# Side-chain swaps in a minibinder against an OmpA-like protein

The target is an OmpA-like domain-containing protein from *Acidithiobacillus thiooxidans*.

Target sequence: MIAQITYAHHIDTPGHSSGNGIEVRRSDNWILGAAQAVTVFIVEPESFGTEWKRALTLYFPFNSAKLTETQIREIGNLPLSAHYRIVGSASYPGSDRYNYELGLHRSQAVASLLKKAHARISVMVVSLGNAFASPQKDRFGKDQKAVVQIPGK

Starting binder: MEELEEELEDQIIELFIRFIYIASNQESVFDEILDQAIEILKKKMGDSEKEEDLKEKHKKILSNIEMNLEYIKKQEEKKS

Modelled complex:
């Protein structure tokens, strides 16, 4: 592991001005640039295996993990899959623990519905809390969500 | 533009889940990987003021990974 990480770091010395990290010169998108850089170093050797695809994004009001009737229907209309990953997140304000729990509750709400509908599925629940949240108030709503992923073809 | 943002976010999600997996098996190696990623981001940004923001982000990411590990361990205990 350590030797492989060191090797990946040296291999991936990009021409610094190339790539779309440049359009994140908008300082409010620095999180996207950071994630792209880390992805290159950690994921580059081989794919992690299954390619996961976004199947649904559910947005929540501030401090809420309650699903609406429309969202319940959207979850029920998801493609059938043996495996789901549900990633909850929260907006910037608040403590790390509080926002982790909020993101967890959002992903758990979705997982509970999927498990009720399908007896033999695998559902992974993850919370990002506010670890990747934008500090800009006009972007808070974009981080108040749960993302549902299923395996790609 | 929204589709590109979603694709990058999905890469972040995948990276984060991979961090959780590595940390559950090799916790010390994970810290080193994240430190190397932060150093690359510093070079890419070139601004010392943003360096402090990156270090704070690093701490948030580590704290969040630990909370997810706590959750997973608790779920495994409930099954036993």
């Amino acid at each position: 592991m350590i030797a492989q990480i060191t090797y990946a770091h040296h291999i991936d010395t990009p021409g610094h001005s190339s790539g779309n990290g440049i359009e994140v010169r908008r300082s409010d998108n620095w999180i996207l640039g950071a994630a792209q850089a880390v992805t290159v170093f950690i994921v580059e050797p081989e794919s992690f295996g299954t390619e996961w695809k976004r199947a649904l994004t559910l947005y929540f009001p501030f401090n809420s993990a309650k699903l609406t009737e429309t969202q319940i229907r959207e979850i029920g209309n998801l493609p059938l899959s043996a495996h789901y990953r549900i990633v909850g997140s929260a907006s910037y304000p608040g403590s790390d623990r509080y926002n982790y729990e909020l993101g967890l509750h959002r992903s758990q709400a979705v997982a509970s519905l999927l498990k009720k509908a399908h007896a033999r599925i695998s559902v992974m629940v993850v919370s990002l809390g506010n670890a990747f949240a934008s500090p800009q108030k006009d972007r808070f709503g974009k981080d108040q969500k749960a993302v549902v992923q299923i395996p790609g073809k | 533009m929204e589709e590109l943002e979603e694709e990058l976010e999905d890469q972040i999600i995948e990276l984060f889940i991979r961090f959780i997996y590595i940390a559950s098996n090799q916790e010390s190696v994970f810290d080193e990987i994240l430190d190397q990623a932060i150093e690359i981001l510093k070079k890419k940004m070139g601004d010392s003021e943003k360096e402090e923001d990156l270090k704070e982000k690093h701490k948030k990411i580590l704290s969040n990974i630990e909370m997810n590990l706590e959750y997973i361990k608790k779920q495994e205990e409930k099954k036993s």

Binding was never measured; every structure and effect described here came from a predictive model.

## L8F + R18K + E32D

With L8F + R18K + E32D, the binder was about as likely to bind, by the model, and the starting design remained the parent sequence. Lysine kept the contact that binder R18 had made with target F48, plausibly because both offer a long hydrocarbon stem. Binder positions 8 and 32 had no lasting target contact before or after.

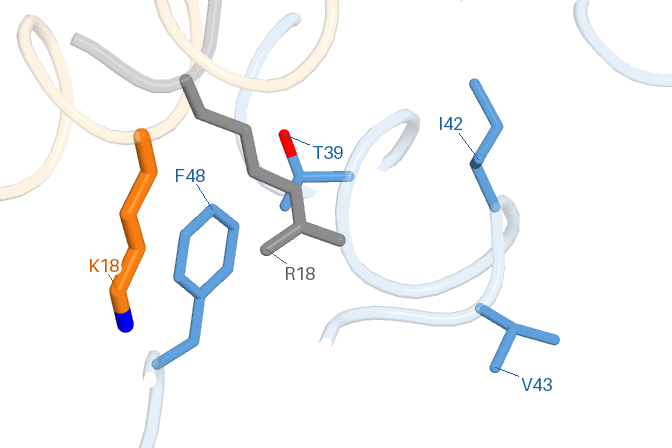
R18K beside target T39, I42, V43 and F48, with the old side chain gray, the new one orange and target residues blue. Here and below, any dashes link polar atoms that lie close in one sampled model; the text goes by what most predictions agree on, which may be fewer bonds.

## Y21D + S24L

Y21D + S24L made binding more likely, by the model, and this variant became the parent sequence. Neither position, both in the binder's first helix, engaged the target before or after. The binder moved somewhat, and its N64 lost a hydrogen bond to the backbone of target S127. The contacts did not explain the gain.

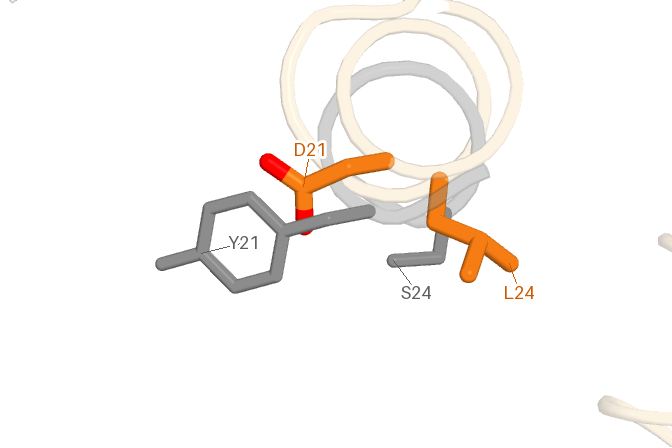
Y21D and S24L, with no target residue near enough to draw.

## E14Q + I17R + L41F

The model rated E14Q + I17R + L41F far less likely to bind than the parent sequence. Neutral glutamine lost the salt bridge from binder E14 to target R85. Binder I17 had rested against target R85, M124 and V126, whereas arginine only grazed target T50 and W52 in a changed binding arrangement. Removing an acid and adding a base beside a target arginine probably both hurt. Binder position 41 made no stable contact.

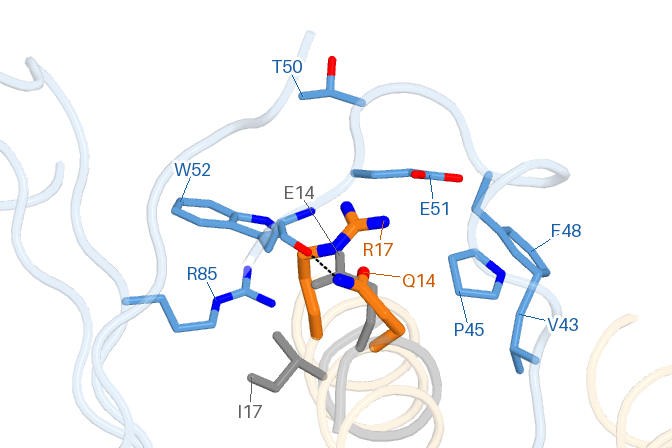
I17R and E14Q near target F48, T50, W52 and R85.

## K60N + M67E

Binding became far less likely, by the model, with K60N + M67E, and the variant could not be placed reliably. In the binder's third helix, K60 had formed a salt bridge with target D96, and M67 had lain against target D96, R97 and Y100. The swaps removed a positive charge and introduced a negative one near that aspartate, a plausible source of repulsion.

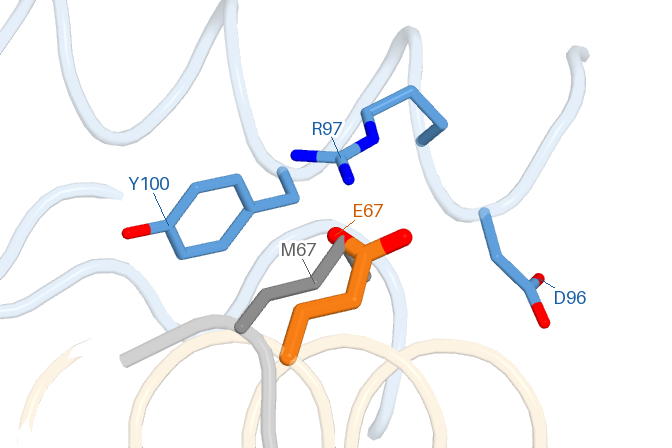
M67E drawn on the parent's pose, with target D96, R97 and Y100.

## E5S + Q26L + K43T

The variant E5S + Q26L + K43T was much less likely to bind, by the model. Short, uncharged serine lost the salt bridge from binder E5 to target R139, a possible cause. The new binder L26, in a loop, reached target W30, while binder L15 left target V38. Binder position 43 stayed out of the interface.

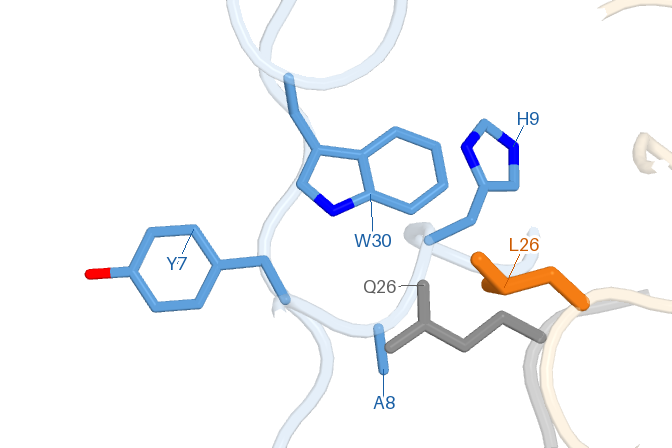
Q26L near target Y7, A8, H9 and W30.

## I13T + L41Q + I61M

For I13T + L41Q + I61M, the predicted chance of binding fell steeply. Binder T13 still met target V87, M61 still met target F132 and added A34, and Q41 brushed target G33. However, binder F16 lost target V126 and I17 lost target M124. This loosened hydrophobic packing may have outweighed the polar bonds gained from binder E6 to target R54 and from binder N64 to target S127.

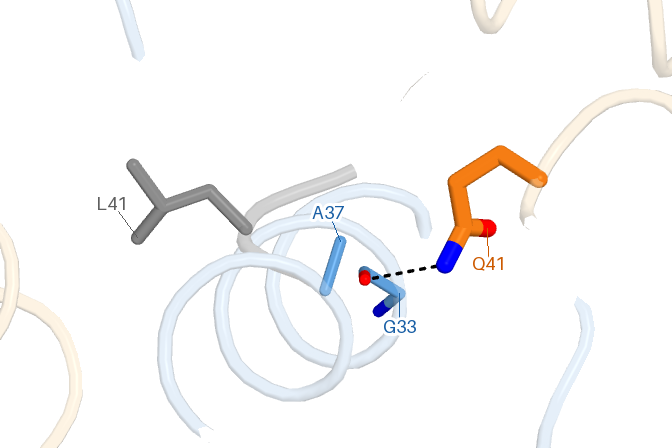
L41Q beside target G33 and A37.

## F30K + K57M + E76I

F30K + K57M + E76I was more likely to bind, by the model, and became the parent sequence. None of these positions held a steady target contact in the preceding parent or the variant. As the binder resettled, its M45 gained target S134, while its L15 and F19 left target V38. Any benefit was probably indirect and could not be assigned to one swap.

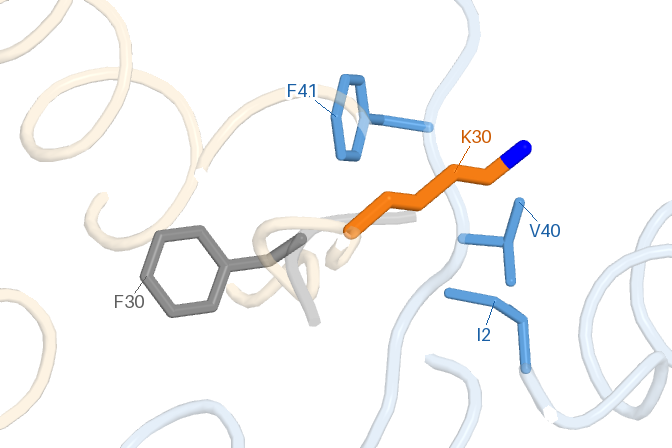
F30K near target I2, V40 and F41.

## M45Y + K59R + N64Y

The model judged M45Y + K59R + N64Y less likely to bind than the parent sequence. Binder M45 had touched target S134 and P135; tyrosine kept S134 and hydrogen-bonded to the target F132 backbone. Binder N64 had bonded to the target G129 backbone, whereas tyrosine spread across target D96, Y100 and the L128–A131 loop. Binder R59 added a salt bridge to target D96. These richer contacts came with a different binding arrangement and did not explain the decline.

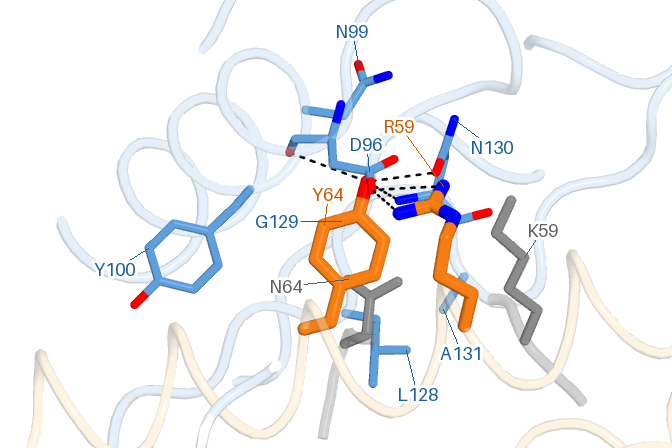
N64Y and K59R near target D96, Y100 and L128–A131.

## M45Y + N64Y + I65A

With M45Y + N64Y + I65A, binding was far less likely, by the model. Binder Y64 again covered the target loop, and Y45 hydrogen-bonded to target F132, S134 and D143. Binder position 65 did not engage the target as either residue, so shrinking it may instead have removed support within the binder.

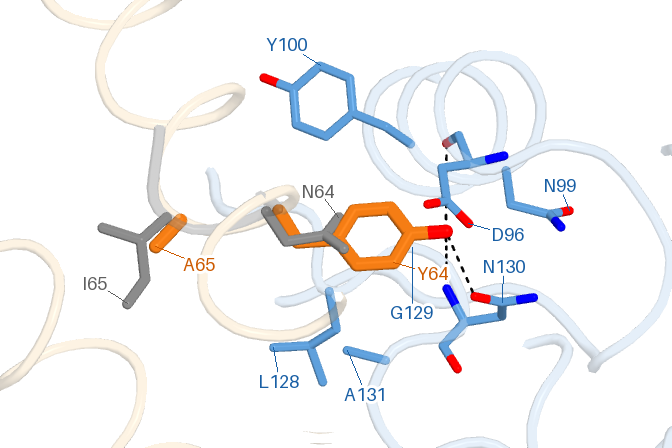
N64Y and I65A near target D96, Y100 and L128–A131.

## E66Q + M67H + Y71E

E66Q + M67H + Y71E sharply lowered the modelled likelihood of binding and left no dependable placement. Binder E66 had been free of the target, but M67 had covered target Y100 and its neighbours, and Y71 had leaned on target L104 while hydrogen-bonding to Q108. More polar replacements probably suited this partly hydrophobic helical surface poorly.

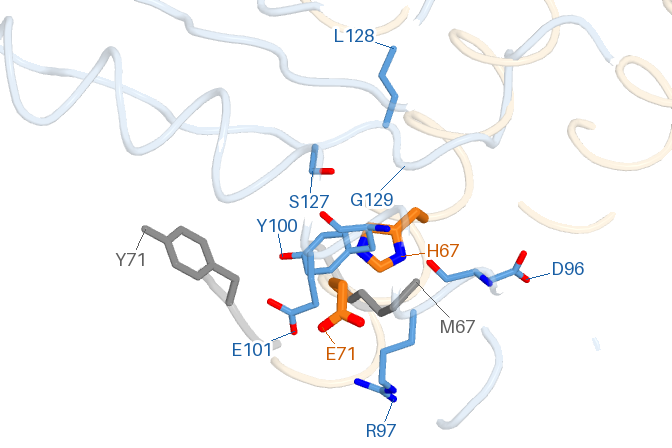
Y71E and M67H drawn on the parent's pose, with target D96, R97, Y100 and E101.

## Q26G + I72N

By the model, Q26G + I72N was far less likely to bind. Neither position had a persistent target contact, yet binder M45 lost target S134 and Y71 lost its bond to target Q108, while binder K44 and M57 gained target F132. Glycine may have loosened the binder's loop, or asparagine, a poor helix former, may have unsettled the helix beside Y71.

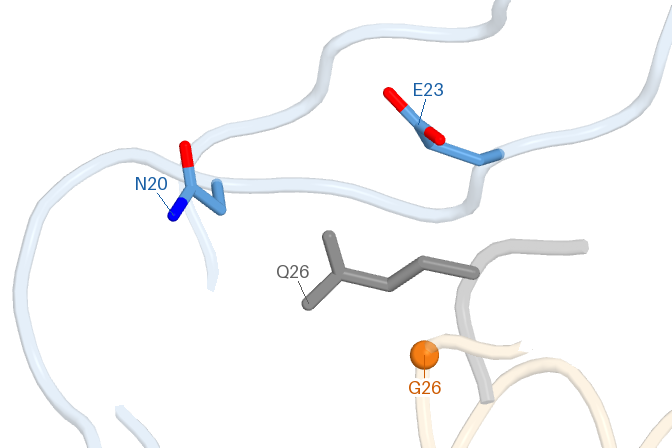
Q26G near target N20 and E23.

## E9M + L41D + E70R

The swaps E9M + L41D + E70R left binding far less likely, by the model, with no trustworthy arrangement of the complex. Binder E9 had formed salt bridges with target R54 and K145, which methionine cannot do. Binder L41 lay against target F132 in this parent, an unfavorable setting for aspartate. Binder E70 had only skimmed target R97, but arginine there risked repulsion. Any of these could have contributed.

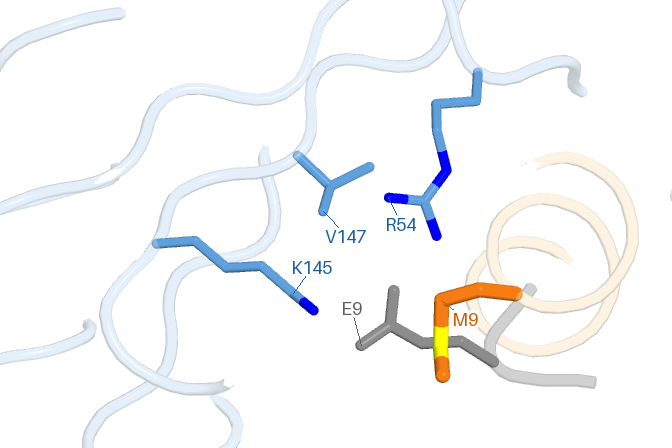
E9M drawn on the parent's pose, with target R54, K145 and V147.

## E6M + R18E + I61Y

A large drop in the predicted chance of binding followed E6M + R18E + I61Y. Binder positions 6, 18 and 61 kept their respective target partners, R54, F48 and F132, although the binder sat differently overall. The contacts offered no clear explanation; the altered charges or the bulkier tyrosine may have been responsible.

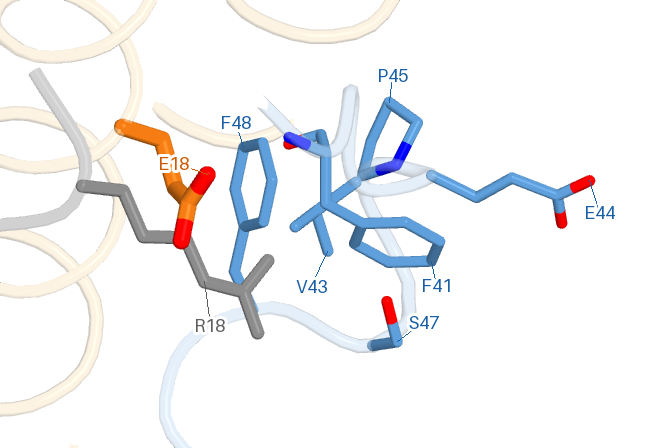
R18E near target F41, V43, E44 and F48.

## M45Y + N64Y

M45Y + N64Y alone was about as likely to bind as the parent sequence, by the model, and was not carried forward. Binder Y64 made its broad contact with target D96, Y100 and the adjoining loop, and Y45 bonded to target D143, but binder N68 lost target Y100. The extra contacts brought no net advantage. Comparison with the earlier variants implicated K59R and I65A in those declines, at least alongside these tyrosines.

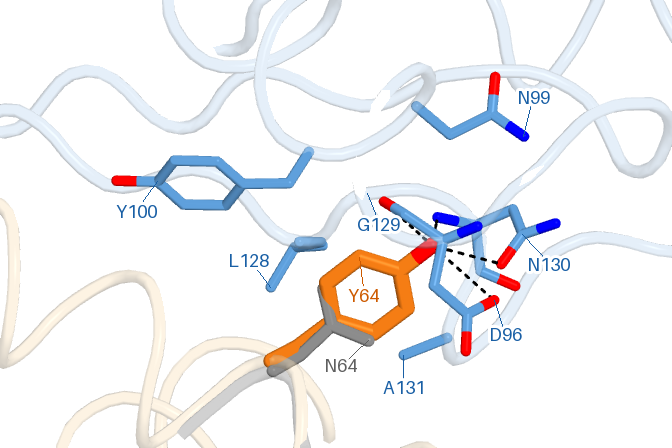
N64Y beside target D96, Y100 and L128–A131.

## Q11R + N64Y

Pairing the swaps Q11R + N64Y made the binder less likely to bind, by the model. Binder position 11 had no regular target partner as either residue. Binder Y64 occupied its usual site, N68 again lost target Y100, and M45 traded target S134 for F132. Either Q11R was costly or Y64 fared worse without Y45; the comparison could not distinguish them.

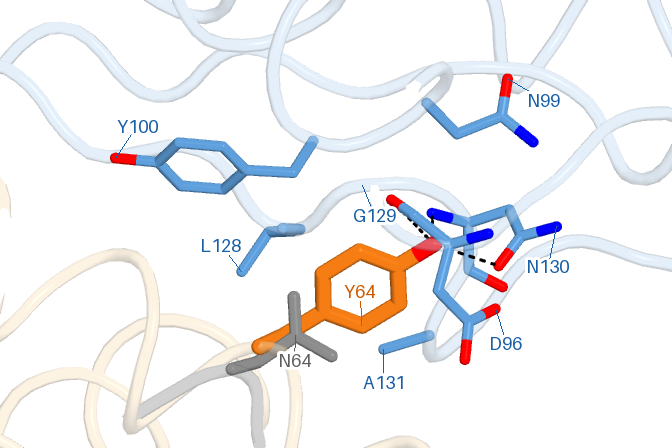
N64Y with target D96, N99, Y100 and L128–A131.

## D10E + Q26E + L41I

Predicted binding was much less likely for D10E + Q26E + L41I. Binder E10 kept the salt bridge to target R54 but lost aspartate's close packing, I41 still met target F132, and position 26 had no contact. Binder M45 left target S134, and N64 switched its backbone partner from target G129 to L128. These modest rearrangements did not readily account for so large a loss.

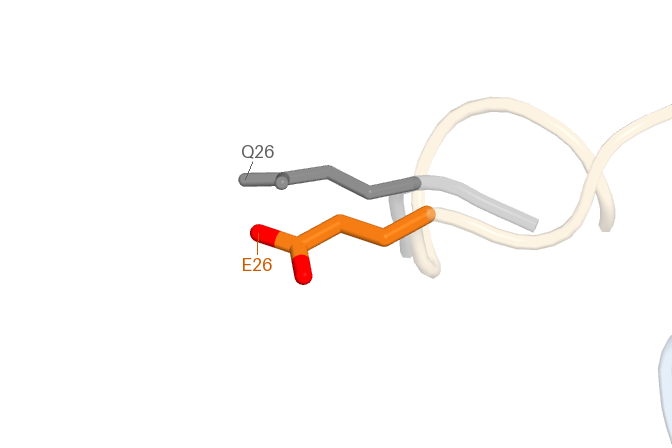
Q26E, with no target residue within drawing range.

## M45A + E66D + M67A

The model found M45A + E66D + M67A far less likely to bind. Binder A45 no longer reached target S134 or P135, and A67 kept target Y100 but lost D96 and R97. Binder position 66 remained uninvolved. The binder adopted another arrangement, plausibly because alanines could not fill the space the methionines had occupied.

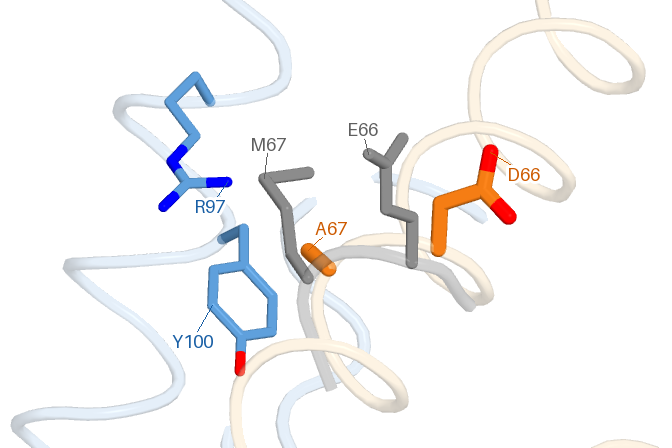
M67A and E66D near target R97 and Y100.

## E9R + R18S + N68S

E9R + R18S + N68S greatly reduced the likelihood of binding, by the model. Reversing the charge at binder position 9 exchanged salt bridges with target R54 and K145 for one with D143, in an altered binding arrangement. Binder S18 lost target F48, and S68 only skirted target Y100 and S127, where asparagine had packed and hydrogen-bonded. Both serines were probably too short.

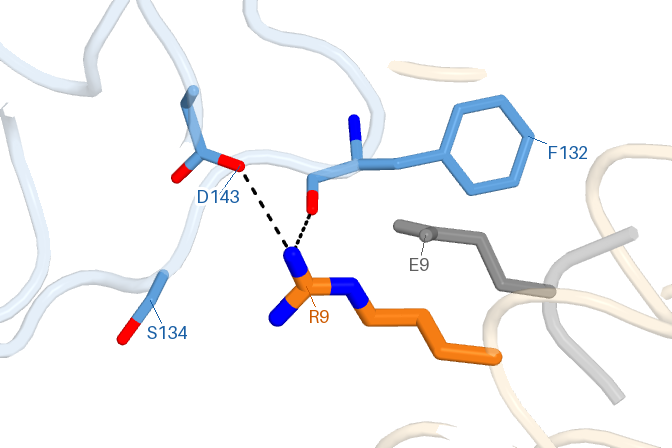
E9R beside target F132, S134 and D143.

## E32Q + E52P + Y71L

With E32Q + E52P + Y71L, the binder was far less likely to bind, by the model, and its position was uncertain. Leucine could not supply the hydrogen bond from binder Y71 to target Q108. Binder E32 and E52 had not engaged the target, although proline may have distorted the loop at position 52.

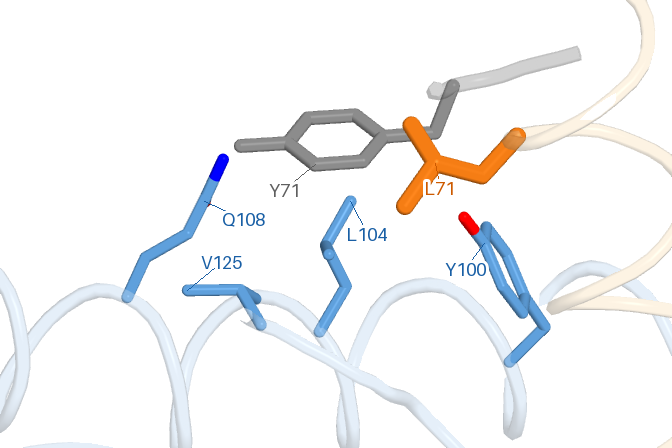
Y71L drawn on the parent's pose, with target Y100, L104, Q108 and V125.

## The resulting design

The best design carried Y21D + S24L + F30K + K57M + E76I. By the model, it was far more likely to bind than the starting design, and its interface was predicted with confidence.

Final binder: MEELEEELEDQIIELFIRFIDIALNQESVKDEILDQAIEILKKKMGDSEKEEDLKEMHKKILSNIEMNLEYIKKQIEKKS

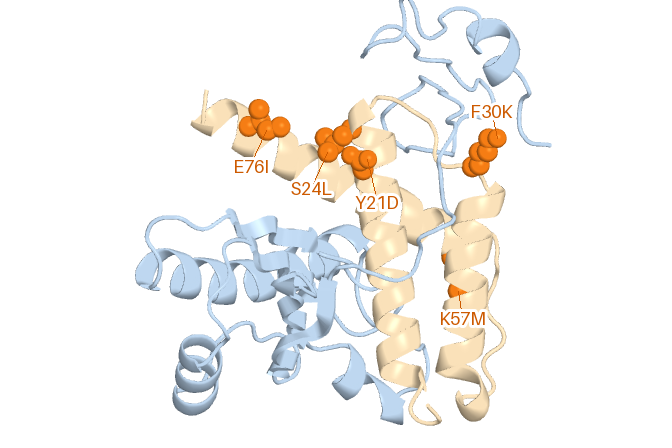
The final complex, with the target pale blue, the binder pale orange and the changed side chains as orange spheres.

## What the target wants from a binder

The predictions favored a hydrophobic center flanked by matched charges, although swaps were always grouped, so individual preferences remain inferences. Binder I12, F16, A37, L41 and I61 surrounded target F132, while binder I13, F16 and I17 covered target V87, M124, V126 and L128. Around these, the model favored acids at binder positions 5, 9, 10 and 14, facing target R139, K142, K145, R54 and R85, and a lysine at binder position 60 facing target D96.

Elsewhere, the predictions favored a long arginine or lysine at binder position 18 against target F48, and methionine at 45 near target S134 and P135. Along the binder's third helix, they favored M67 and N68 against target Y100, and Y71 to reach target L104 and Q108. Binder N64 sufficed for the target loop, where tyrosine added contacts without predicted benefit.

The predictions argued against removing the salt bridges, putting polar residues into the hydrophobic center, or shortening contacting side chains. Both gains came from positions without steady target contacts, but several steep losses also involved such positions, so they could not be treated as free to change.